# Fitting an antibody to integration host factor

How can a binder grip a surface where acidic and basic side chains lie among leucines and exposed loop backbone? It must cover the nonpolar patches while giving partners to the polar groups it shields from water. That is the problem this site on bacterial integration host factor poses for an antibody Fv. All structures and binding effects here come from computation, not experiment.

The target sequence is: MPLPPQLTDAQRKAALEKAAKARKERAEIKSKLKMGSLSLQELLDNAPGNDIIGKMKVLAVLEALPGVGKVRARRLLEELDISESRRIRGLGAKQAKGLLEKFNA

The starting Fv is: VH: EVQLLESGGGLVQPGGSLRLSCAASGFTISDYRMSWVRQAPGKGLEWVSSIFVPYDLTYYADSVKGRFTISRDNSKNTLYLQMNSLRAEDTAVYYCARYDPVLSPSGKYNQVWGQGTTVTVSS VL: QAVLTQPASLSASPGASASLTCTLRSGISVGFHWIYWYQQKPGSPPQYLLRYASDSEKQQGSGVPSRFSGSKDASANAGILLISGLQSEDEADYYCMISYQLQYVFGGGTKLTVL

The two are predicted to dock like this:
Amino acid sequence: MPLPPQLTDAQRKAALEKAAKARKERAEIKSKLKMGSLSLQELLDNAPGNDIIGKMKVLAVLEALPGVGKVRARRLLEELDISESRRIRGLGAKQAKGLLEKFNA
Amino acid sequence: EVQLLESGGGLVQPGGSLRLSCAASGFTISDYRMSWVRQAPGKGLEWVSSIFVPYDLTYYADSVKGRFTISRDNSKNTLYLQMNSLRAEDTAVYYCARYDPVLSPSGKYNQVWGQGTTVTVSS
Amino acid sequence: QAVLTQPASLSASPGASASLTCTLRSGISVGFHWIYWYQQKPGSPPQYLLRYASDSEKQQGSGVPSRFSGSKDASANAGILLISGLQSEDEADYYCMISYQLQYVFGGGTKLTVL
């Protein structure tokens, strides 16, 4: 049985650069959420076709919102029956509506 | 070229109904946030309703909530506004608008507005 | 109390600058909102000009000249549209808008006259 192909040094470098860019982009999104320049509705609106947003945990997004700490974020997930491992791309319409309504007050 | 063309306006009596259409070309309507915005004669712009992606969640101004329904038909690439229980104060030019995603990979953001369709509610 | 307040009218000379204000209601901080700006000429639909959150987060509409720019005055709780090098075709109505509580809210508009 031939060994599976191994990544070249160039392929390894490209993968590391992609991961670093993704980490930076997630941090920028979280910063915008914290500052209020990006709302939860706007984040969800941009999620289709955006792999960076789609892979973000719902918990991490909520914790980045102004005035939302870890305790409040976990309570919201529990109230709406959303697992702490749920990612934005896995969020259903009813769950998204429920989260948005919590922040519209 | 991206274009929006509103139709279905006209003269209607108070309490009547009317359905506005906004035909989209040059893009897939279900990929974008869309709105209806109206302007009464001699007045400013008033947001009426929006439909959001990806869940097609709908939102309405308090002045139209319960009377108006925004929807879209993806097979016809058309946005609709069903207007029921019309009142004199609903008299306006009605515009549809398409909004770019706010987090575009290109970093660019634009909006496209139609030319409007006129609704007159009068006895 | 109106969410956004704009002066009804403003006059300025060709070649000068106009500073159009959009004041947010007490309790709504300009620092947390993108301010969207629109131009509308008589008989025409509104046109998106630009939106502004900060000097590092702003976006011009397609084909909108760079002489149109946005800013904020935090002490006045206001967004600002600056139009420099005024031309006669800049005579129009100007609207601001914000997204607020899952709705869009427009200001009342400012009629700019270029004398």
């Amino acid at each position: 049985m031939p060994l599976p192909p191994q990544l070249t040094d160039a392929q390894r470098k490209a993968a590391l650069e992609k991961a670093a860019k993704a980490r930076k982009e997630r941090a920028e999104i979280k910063s915008k959420l914290k500052m209020g320049s990006l709302s939860l509705q706007e984040l969800l609106d941009n999620a289709p076709g955006n792999d960076i947003i789609g892979k973000m945990k719902v918990l991490a997004v909520l914790e980045a919102l102004p005035g939302v700490g870890k305790v409040r974020a976990r309570r919201l997930l529990e109230e709406l029956d959303i697992s702490e491992s749920r990612r934005i791309r896995g969020l259903g319409a009813k769950q998204a509506k429920g989260l948005l309504e919590k922040f519209n007050a | 070229e991206v274009q929006l063309l509103e139709s279905g306006g006209g003269l209607v009596q108070p309490g009547g109904s009317l359905r506005l259409s906004c035909a989209a070309s040059g893009f897939t309507i279900s990929d974008y946030r869309m709105s209806w915005v109206r302007q009464a004669p001699g007045k400013g712009l008033e947001w009426v309703s929006s439909i959001f992606v990806p869940y097609d969640l709908t939102y309405y101004a308090d002045s139209v909530k319960g009377r108006f329904t925004i929807s879209r038909d993806n097979s016809k690439n058309t946005l609709y506004l069903q207007m029921n229980s019309l009142r004199a104060e609903d008299t306006a030019v009605y515009y549809c608008a398409r909004y770019d995603p706010v987090l575009s990979p290109s970093g660019k953001y634009n909006q496209v507005w139609g030319q409007g369709t006129t609704v007159t509610v009068s006895s | 109390q109106a969410v956004l307040t704009q002066p009804a009218s403003l006059s300025a000379s060709p070649g000068a600058s106009a500073s159009l204000t959009c004041t947010l209601r007490s309790g709504i901080s300009v620092g947390f909102h993108w301010i969207y700006w629109y131009q509308q000429k008589p008989g025409s639909p509104p046109q998106y000009l630009l939106r502004y959150a900060s000097d590092s987060e702003k976006q011009q509409g397609s084909g909108v000249p760079s002489r149109f720019s946005g800013s904020k005055d935090a002490s006045a709780n206001a967004g600002i549209l600056l139009i420099s090098g005024l031309q006669s075709e800049d005579e129009a109505d100007y609207y601001c808008m914000i997204s607020y509580q899952l709705q869009y809210v427009f200001g009342g508009g400012t009629k700019l006259t270029v004398l």

Binder residues carry H: (heavy chain) or L: (light chain), and target residues have no prefix. Numbering is sequential along each chain. Each variant is built from and compared with the reference, the best design so far.

## H:p.Phe52Lys

At your best estimate, does H:p.Phe52Lys strengthen, weaken or preserve binding?

It weakens binding greatly, by this estimate. In CDR-H2, H:Phe52 rests against Gln41 and Asp45 on a target helix. Lysine might seem a natural partner for Asp45, but the variant cannot be placed reliably, so contacts cannot explain the loss. The starting design remains the reference.

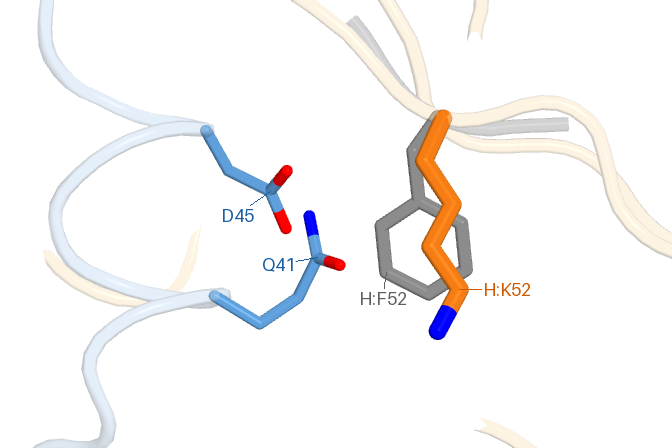
H:p.Phe52Lys is shown with the old side chain gray, the new one orange, and target residues Gln41 and Asp45 blue. In every panel, a dashed line is a polar contact in that particular model; the discussion ignores those that don't recur across predictions.

## H:p.Phe52Ala/L:p.Gln101Lys

How would you characterise the effect of H:p.Phe52Ala/L:p.Gln101Lys?

Very favourable: predicted binding improves greatly, and this variant becomes the reference. H:Ala52 only grazes Asp45, while L:Lys101 in CDR-L3 trades glutamine's faint contact with Asn104 for packing against Ala105. Elsewhere, H:Arg33 settles against Gln41 and L:Arg51 forms a salt bridge with Glu42. Removing the ring may let the surfaces seat better, but neither substitution can be credited alone.

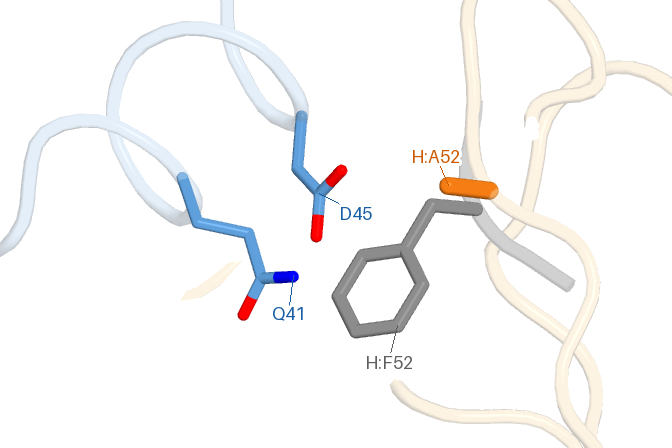
H:p.Phe52Ala is shown with Gln41 and Asp45.

## H:p.Tyr55Pro

What is the net effect of giving the reference H:p.Tyr55Pro?

A net loss in predicted binding, so tyrosine stays. H:Tyr55 hydrogen-bonds to the Leu91 backbone and lies across Leu91, Gly92, Ala93 and Ala96. Proline, short and without a hydroxyl, reaches only Ala93, and neighbouring H:Pro54 loses Pro48. Tyrosine's flat ring probably suits this patch of small residues.

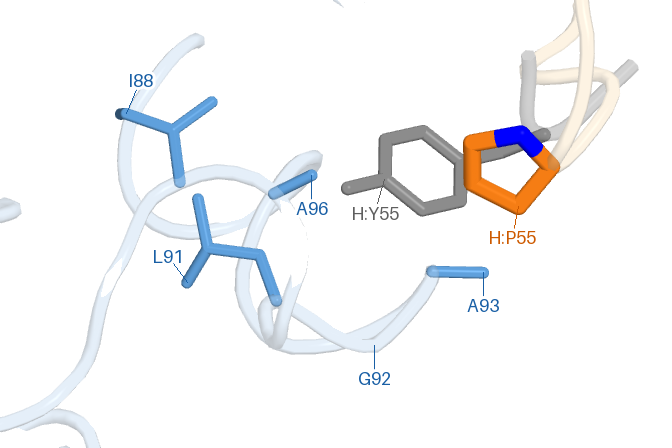
H:p.Tyr55Pro is shown with Ile88, Leu91, Gly92, Ala93 and Ala96.

## L:p.Tyr36Arg

What is the binding outcome of L:p.Tyr36Arg?

Impaired binding is predicted, and the substitution is dropped. In CDR-L1, arginine turns tyrosine's marginal contact with Glu42 into a salt bridge, and L:Phe32 gains contact with Gly36. However, L:Arg51 loses its own bridge to Glu42, and the H:Val102 backbone loses its hydrogen bond to Asn46. The new charge pair seems merely to displace an existing one.

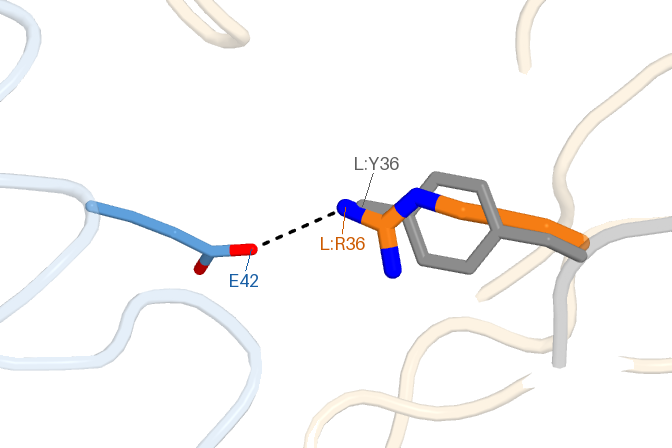
L:p.Tyr36Arg is shown with Glu42.

## H:p.Pro54Trp/L:p.Leu102Gln

Would H:p.Pro54Trp/L:p.Leu102Gln make the binder better?

Probably not; it looks far worse in the prediction, and the reference stands. Tryptophan extends proline's Pro48 contact to Leu44, Ala47, Ile88, Leu91 and Ala96, and L:Phe32 gains Met35. But L:Gln102 leaves Leu100 and Asn104 for Gln41, H:Val53 loses Asp45, H:Tyr55 loses Ala96, and the L:Arg51 bridge to Glu42 breaks. Crowding by tryptophan, the loss of leucine's nonpolar contact, or both could be responsible.

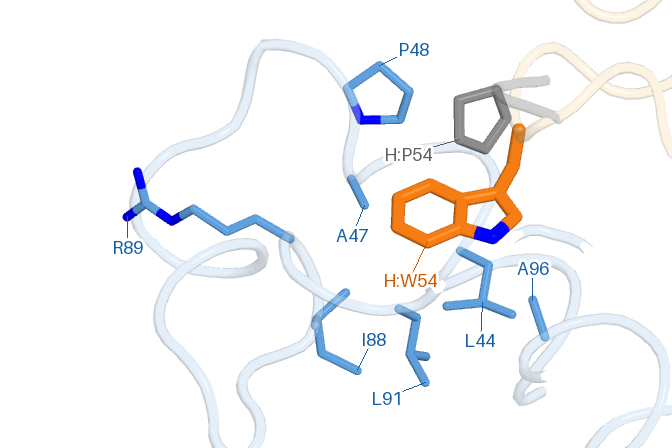
H:p.Pro54Trp is shown with Leu44, Ala47, Pro48, Ile88, Arg89, Leu91 and Ala96.

## H:p.Pro101Lys

Does the H:p.Pro101Lys variant gain or lose affinity compared with the reference?

It gains predicted affinity and becomes the reference. In CDR-H3, H:Pro101 only brushes Asn46, whereas lysine hydrogen-bonds to the Asp45 backbone. Proline cannot donate a hydrogen bond and constrains its loop, so the benefit may come from the polar contact or from added freedom.

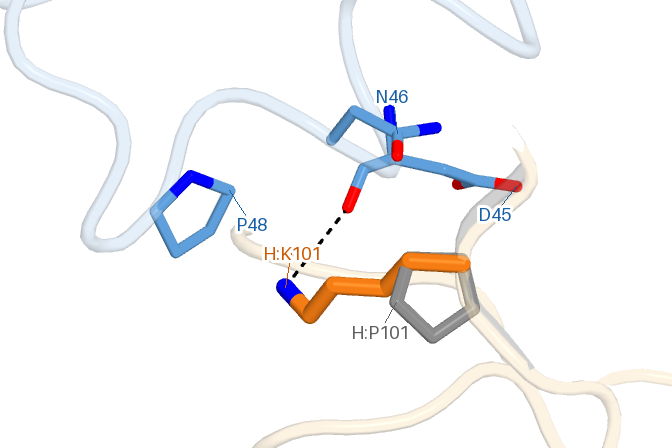
H:p.Pro101Lys is shown with Asp45, Asn46 and Pro48.

## H:p.Leu57Asp

Would you estimate that H:p.Leu57Asp strengthens, weakens or preserves binding?

It weakens binding sharply, by this estimate, so leucine stays. H:Leu57 in CDR-H2 leans on Lys97, whose side chain is largely hydrocarbon. Aspartate offers an opposite charge, yet yields no dependable model of the complex. A penalty for burying a short, charged group is plausible, though there are no contacts to confirm it.

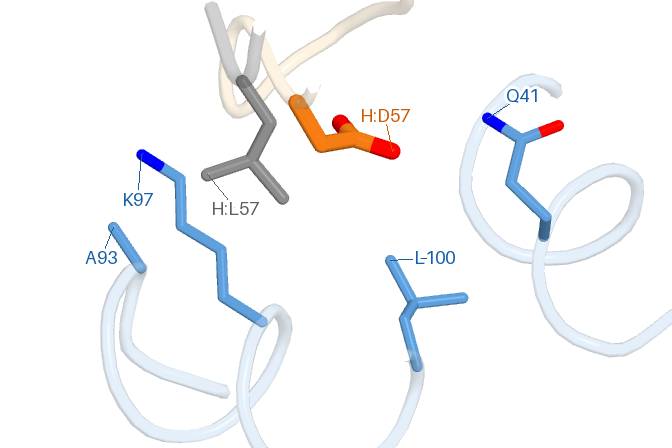
H:p.Leu57Asp is shown with Gln41, Ala93, Lys97 and Leu100.

## H:p.Leu103Tyr

What effect does H:p.Leu103Tyr have on binding?

An unfavourable one: predicted binding suffers, and the reference is kept. H:Leu103 in CDR-H3 nestles against Lys32, Leu38 and Asn46. Tyrosine retains the Asn46 contact and the hydrogen bond from its own backbone, but exchanges Lys32 and Leu38 for Ile29. The compact, branched leucine probably fits this spot better than a long ring.

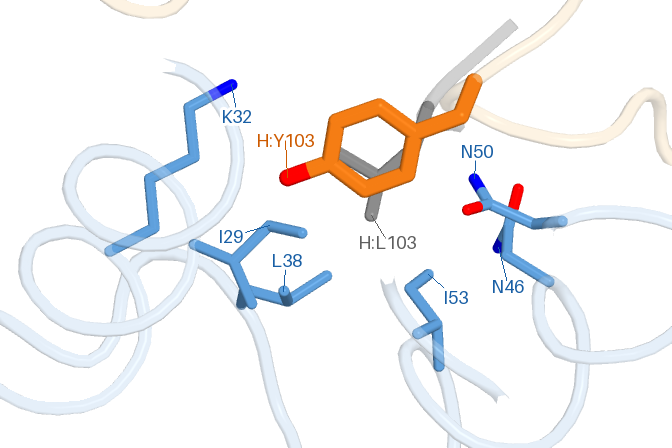
H:p.Leu103Tyr is shown with Ile29, Lys32, Leu38, Asn46, Asn50 and Ile53.

## L:p.Glu57Asp

What is the net effect on binding when the reference receives L:p.Glu57Asp?

A net loss is predicted, so glutamate stays. At this CDR-L2 position, either acid forms a salt bridge with Lys32 and both touches and hydrogen-bonds to Ser37. L:Leu102 even gains contact with Glu101. The contacts do not explain the loss, although aspartate's shorter reach might strain their geometry.

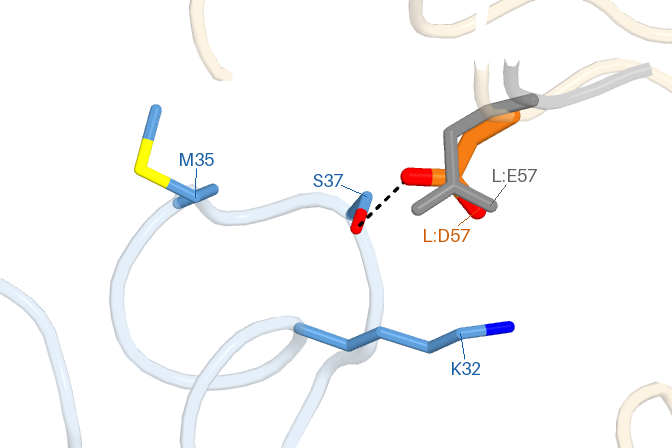
L:p.Glu57Asp is shown with Lys32, Met35 and Ser37.

## L:p.Ala53Phe

How would you describe the binding outcome of L:p.Ala53Phe?

Improved binding, as computed, making this variant the reference. L:Ala53 in CDR-L2 has no lasting contact with the target, whereas phenylalanine covers the loop residues Gly36 and Ser37. Glycine leaves the backbone accessible to a flat ring, a gain that apparently outweighs L:Glu57's lost packing against Ser37.

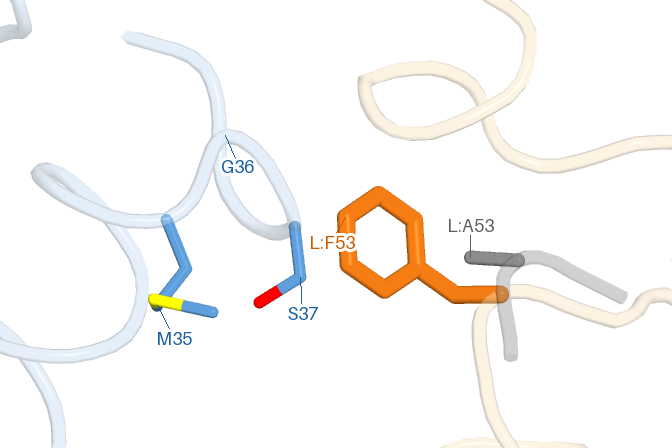
L:p.Ala53Phe is shown with Met35, Gly36 and Ser37.

## H:p.Ala52Ser/L:p.Leu102Tyr

Would H:p.Ala52Ser/L:p.Leu102Tyr improve the binder?

Probably not; predicted binding looks about the same, and neither substitution is kept. H:Ser52 skims Asp45 as alanine does. L:Tyr102 retains Gln41 and Leu100, swaps Asn104 for Phe103, and hydrogen-bonds to the backbones of Leu100 and Phe103. Meanwhile, H:Tyr55 loses its packing against Leu91. The new bonds may only repay that loss and the cost of displacing water.

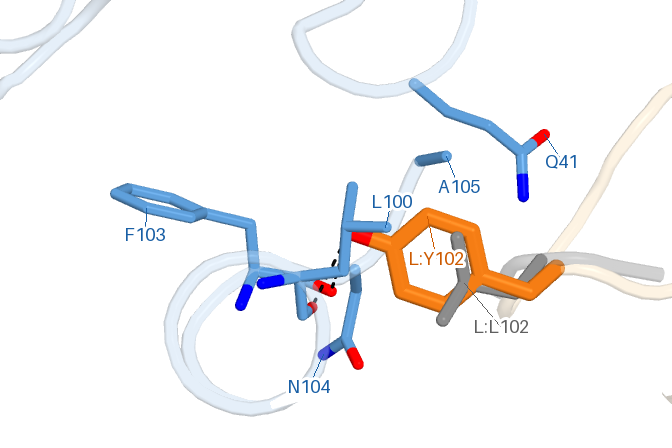
L:p.Leu102Tyr is shown with Gln41, Leu100, Phe103, Asn104 and Ala105.

## H:p.Tyr59Ser/L:p.Glu57Asn

Does H:p.Tyr59Ser/L:p.Glu57Asn gain or lose affinity relative to the reference?

It loses predicted affinity and is set aside. Serine gives up H:Tyr59's faint contacts with Gln41 and Leu100. Neutral L:Asn57 forfeits the Lys32 salt bridge and Ser37 hydrogen bond. Although L:Phe53 gains Met35, H:Leu103 loses Lys32 and L:Leu102 loses Gln41. The missing charge pair is a likely contributor, but this variant does not isolate it.

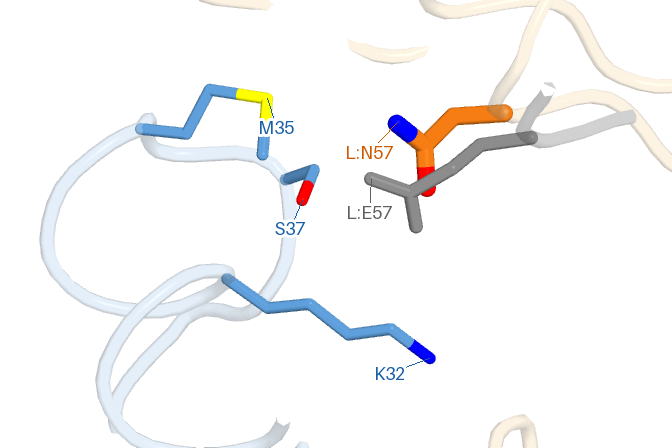
L:p.Glu57Asn is shown with Lys32, Met35 and Ser37.

## H:p.Ala52Gly/H:p.Lys101Ser

By your estimate, does H:p.Ala52Gly/H:p.Lys101Ser strengthen, weaken or preserve binding?

It roughly preserves binding, by this estimate, and the reference stands. H:Gly52 still grazes Asp45. H:Lys101 only brushes Asp45, Asn46 and Pro48 in the current reference, while serine hydrogen-bonds to Asn46. H:Leu103 loses Lys32. The tie suggests that lysine's earlier benefit owes more to replacing proline with a polar residue than to positive charge.

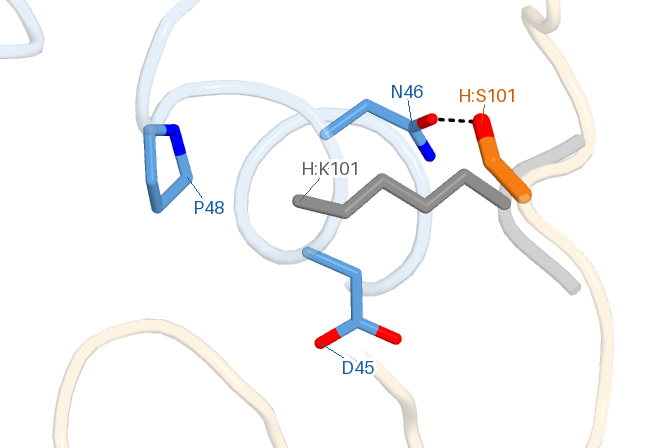
H:p.Lys101Ser is shown with Asp45, Asn46 and Pro48.

## L:p.Phe32Val

How does L:p.Phe32Val affect binding?

The effect is neutral: predicted binding is essentially unaltered, and phenylalanine stays. In CDR-L1, L:Phe32 makes only glancing contact with Met35 and Gly36, and valine only with Gly36. L:Glu57 regains packing against Ser37 while L:Leu102 loses Gln41. This ring appears to contribute little.

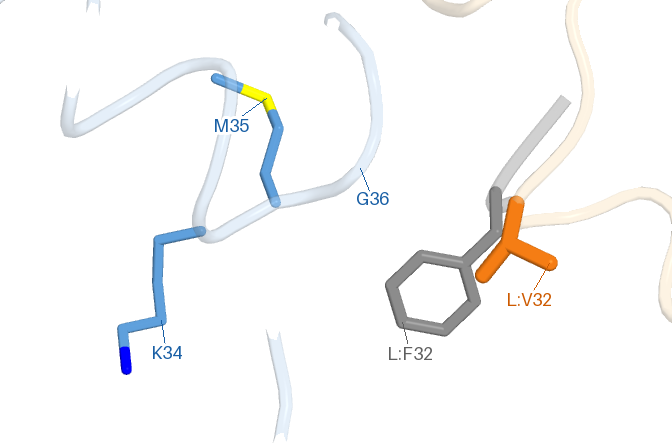
L:p.Phe32Val is shown with Lys34, Met35 and Gly36.

## H:p.Tyr55Val/L:p.Phe53Thr

What is the net effect of H:p.Tyr55Val/L:p.Phe53Thr?

A net loss in modelled binding, so both rings stay. H:Val55 keeps only Ala93 and loses the Leu91 hydrogen bond, while L:Thr53 has no steady hold on the target. L:Leu102 also loses Gln41. New packing of H:Arg33 with Asp45, H:Pro54 with Leu44 and H:Leu57 with Ala93 seems not to compensate. The earlier single substitutions suggest that both rings matter.

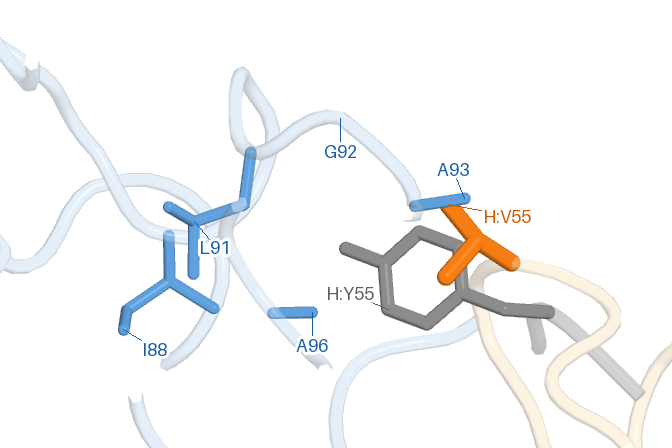
H:p.Tyr55Val is shown with Ile88, Leu91, Gly92, Ala93 and Ala96.

## H:p.Val53Ile/H:p.Leu57Phe

Would H:p.Val53Ile/H:p.Leu57Phe make a better binder?

Probably not; predicted binding looks much the same, and the reference is retained. H:Ile53 meets Asp45 as valine does. H:Phe57 keeps Lys97 and spreads onto Ala93, Ala96 and Leu100. These larger nonpolar residues seem tolerated together, but the contacts do not show why wider coverage brings no gain.

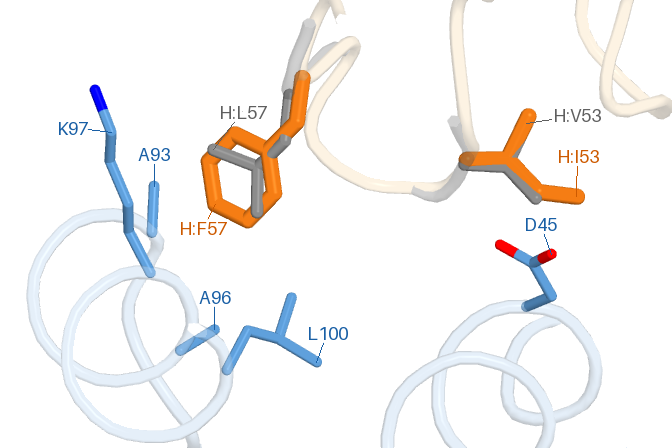
H:p.Val53Ile/H:p.Leu57Phe is shown with Asp45, Ala93, Ala96, Lys97 and Leu100.

## The resulting design

The best design overall carries H:p.Phe52Ala/H:p.Pro101Lys/L:p.Ala53Phe/L:p.Gln101Lys. It is predicted to bind far better than the start, with a confidently modelled interface.

Its sequence is: VH: EVQLLESGGGLVQPGGSLRLSCAASGFTISDYRMSWVRQAPGKGLEWVSSIAVPYDLTYYADSVKGRFTISRDNSKNTLYLQMNSLRAEDTAVYYCARYDKVLSPSGKYNQVWGQGTTVTVSS VL: QAVLTQPASLSASPGASASLTCTLRSGISVGFHWIYWYQQKPGSPPQYLLRYFSDSEKQQGSGVPSRFSGSKDASANAGILLISGLQSEDEADYYCMISYKLQYVFGGGTKLTVL

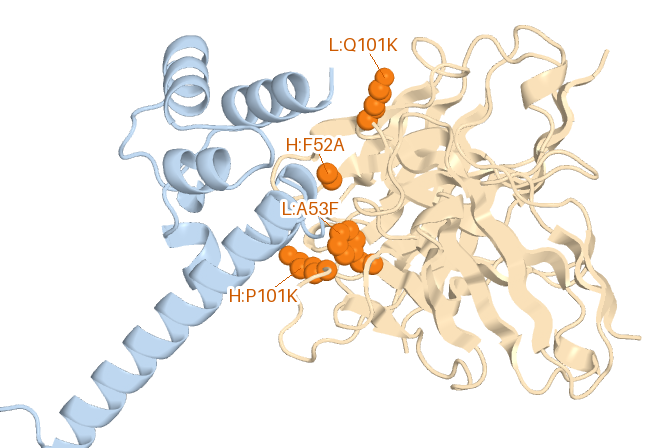
The whole final complex is shown with the target pale blue, the binder pale orange, and side chains that differ from the start as orange spheres.

## What does this target want from a binder?

The predictions favour aromatic rings over the target's glycine-containing loops: H:Tyr55 across Gly92, bonded to the Leu91 backbone, and L:Phe53 over Gly36 and Ser37. They favour glutamate at L:57 for Lys32, leucine at H:103 for Leu38, a nonpolar side chain at H:57 against Lys97, and leucine or possibly tyrosine at L:102 against Leu100. On the acidic helix, the modelled interface also includes H:Arg33's salt bridge with Asp45 and hydrogen bonds from the H:Val102 and H:Leu103 backbones to Asn46.

A small residue appears to suit H:52, although alanine's benefit cannot be separated from that of L:Lys101, and a polar replacement for proline appears to suit H:101. The predictions disfavour lysine at H:52, aspartate at H:57, a shorter acid at L:57, and an arginine at L:36 competing for Glu42. Extra contacts are no guarantee of better predicted binding, especially when they displace existing ones.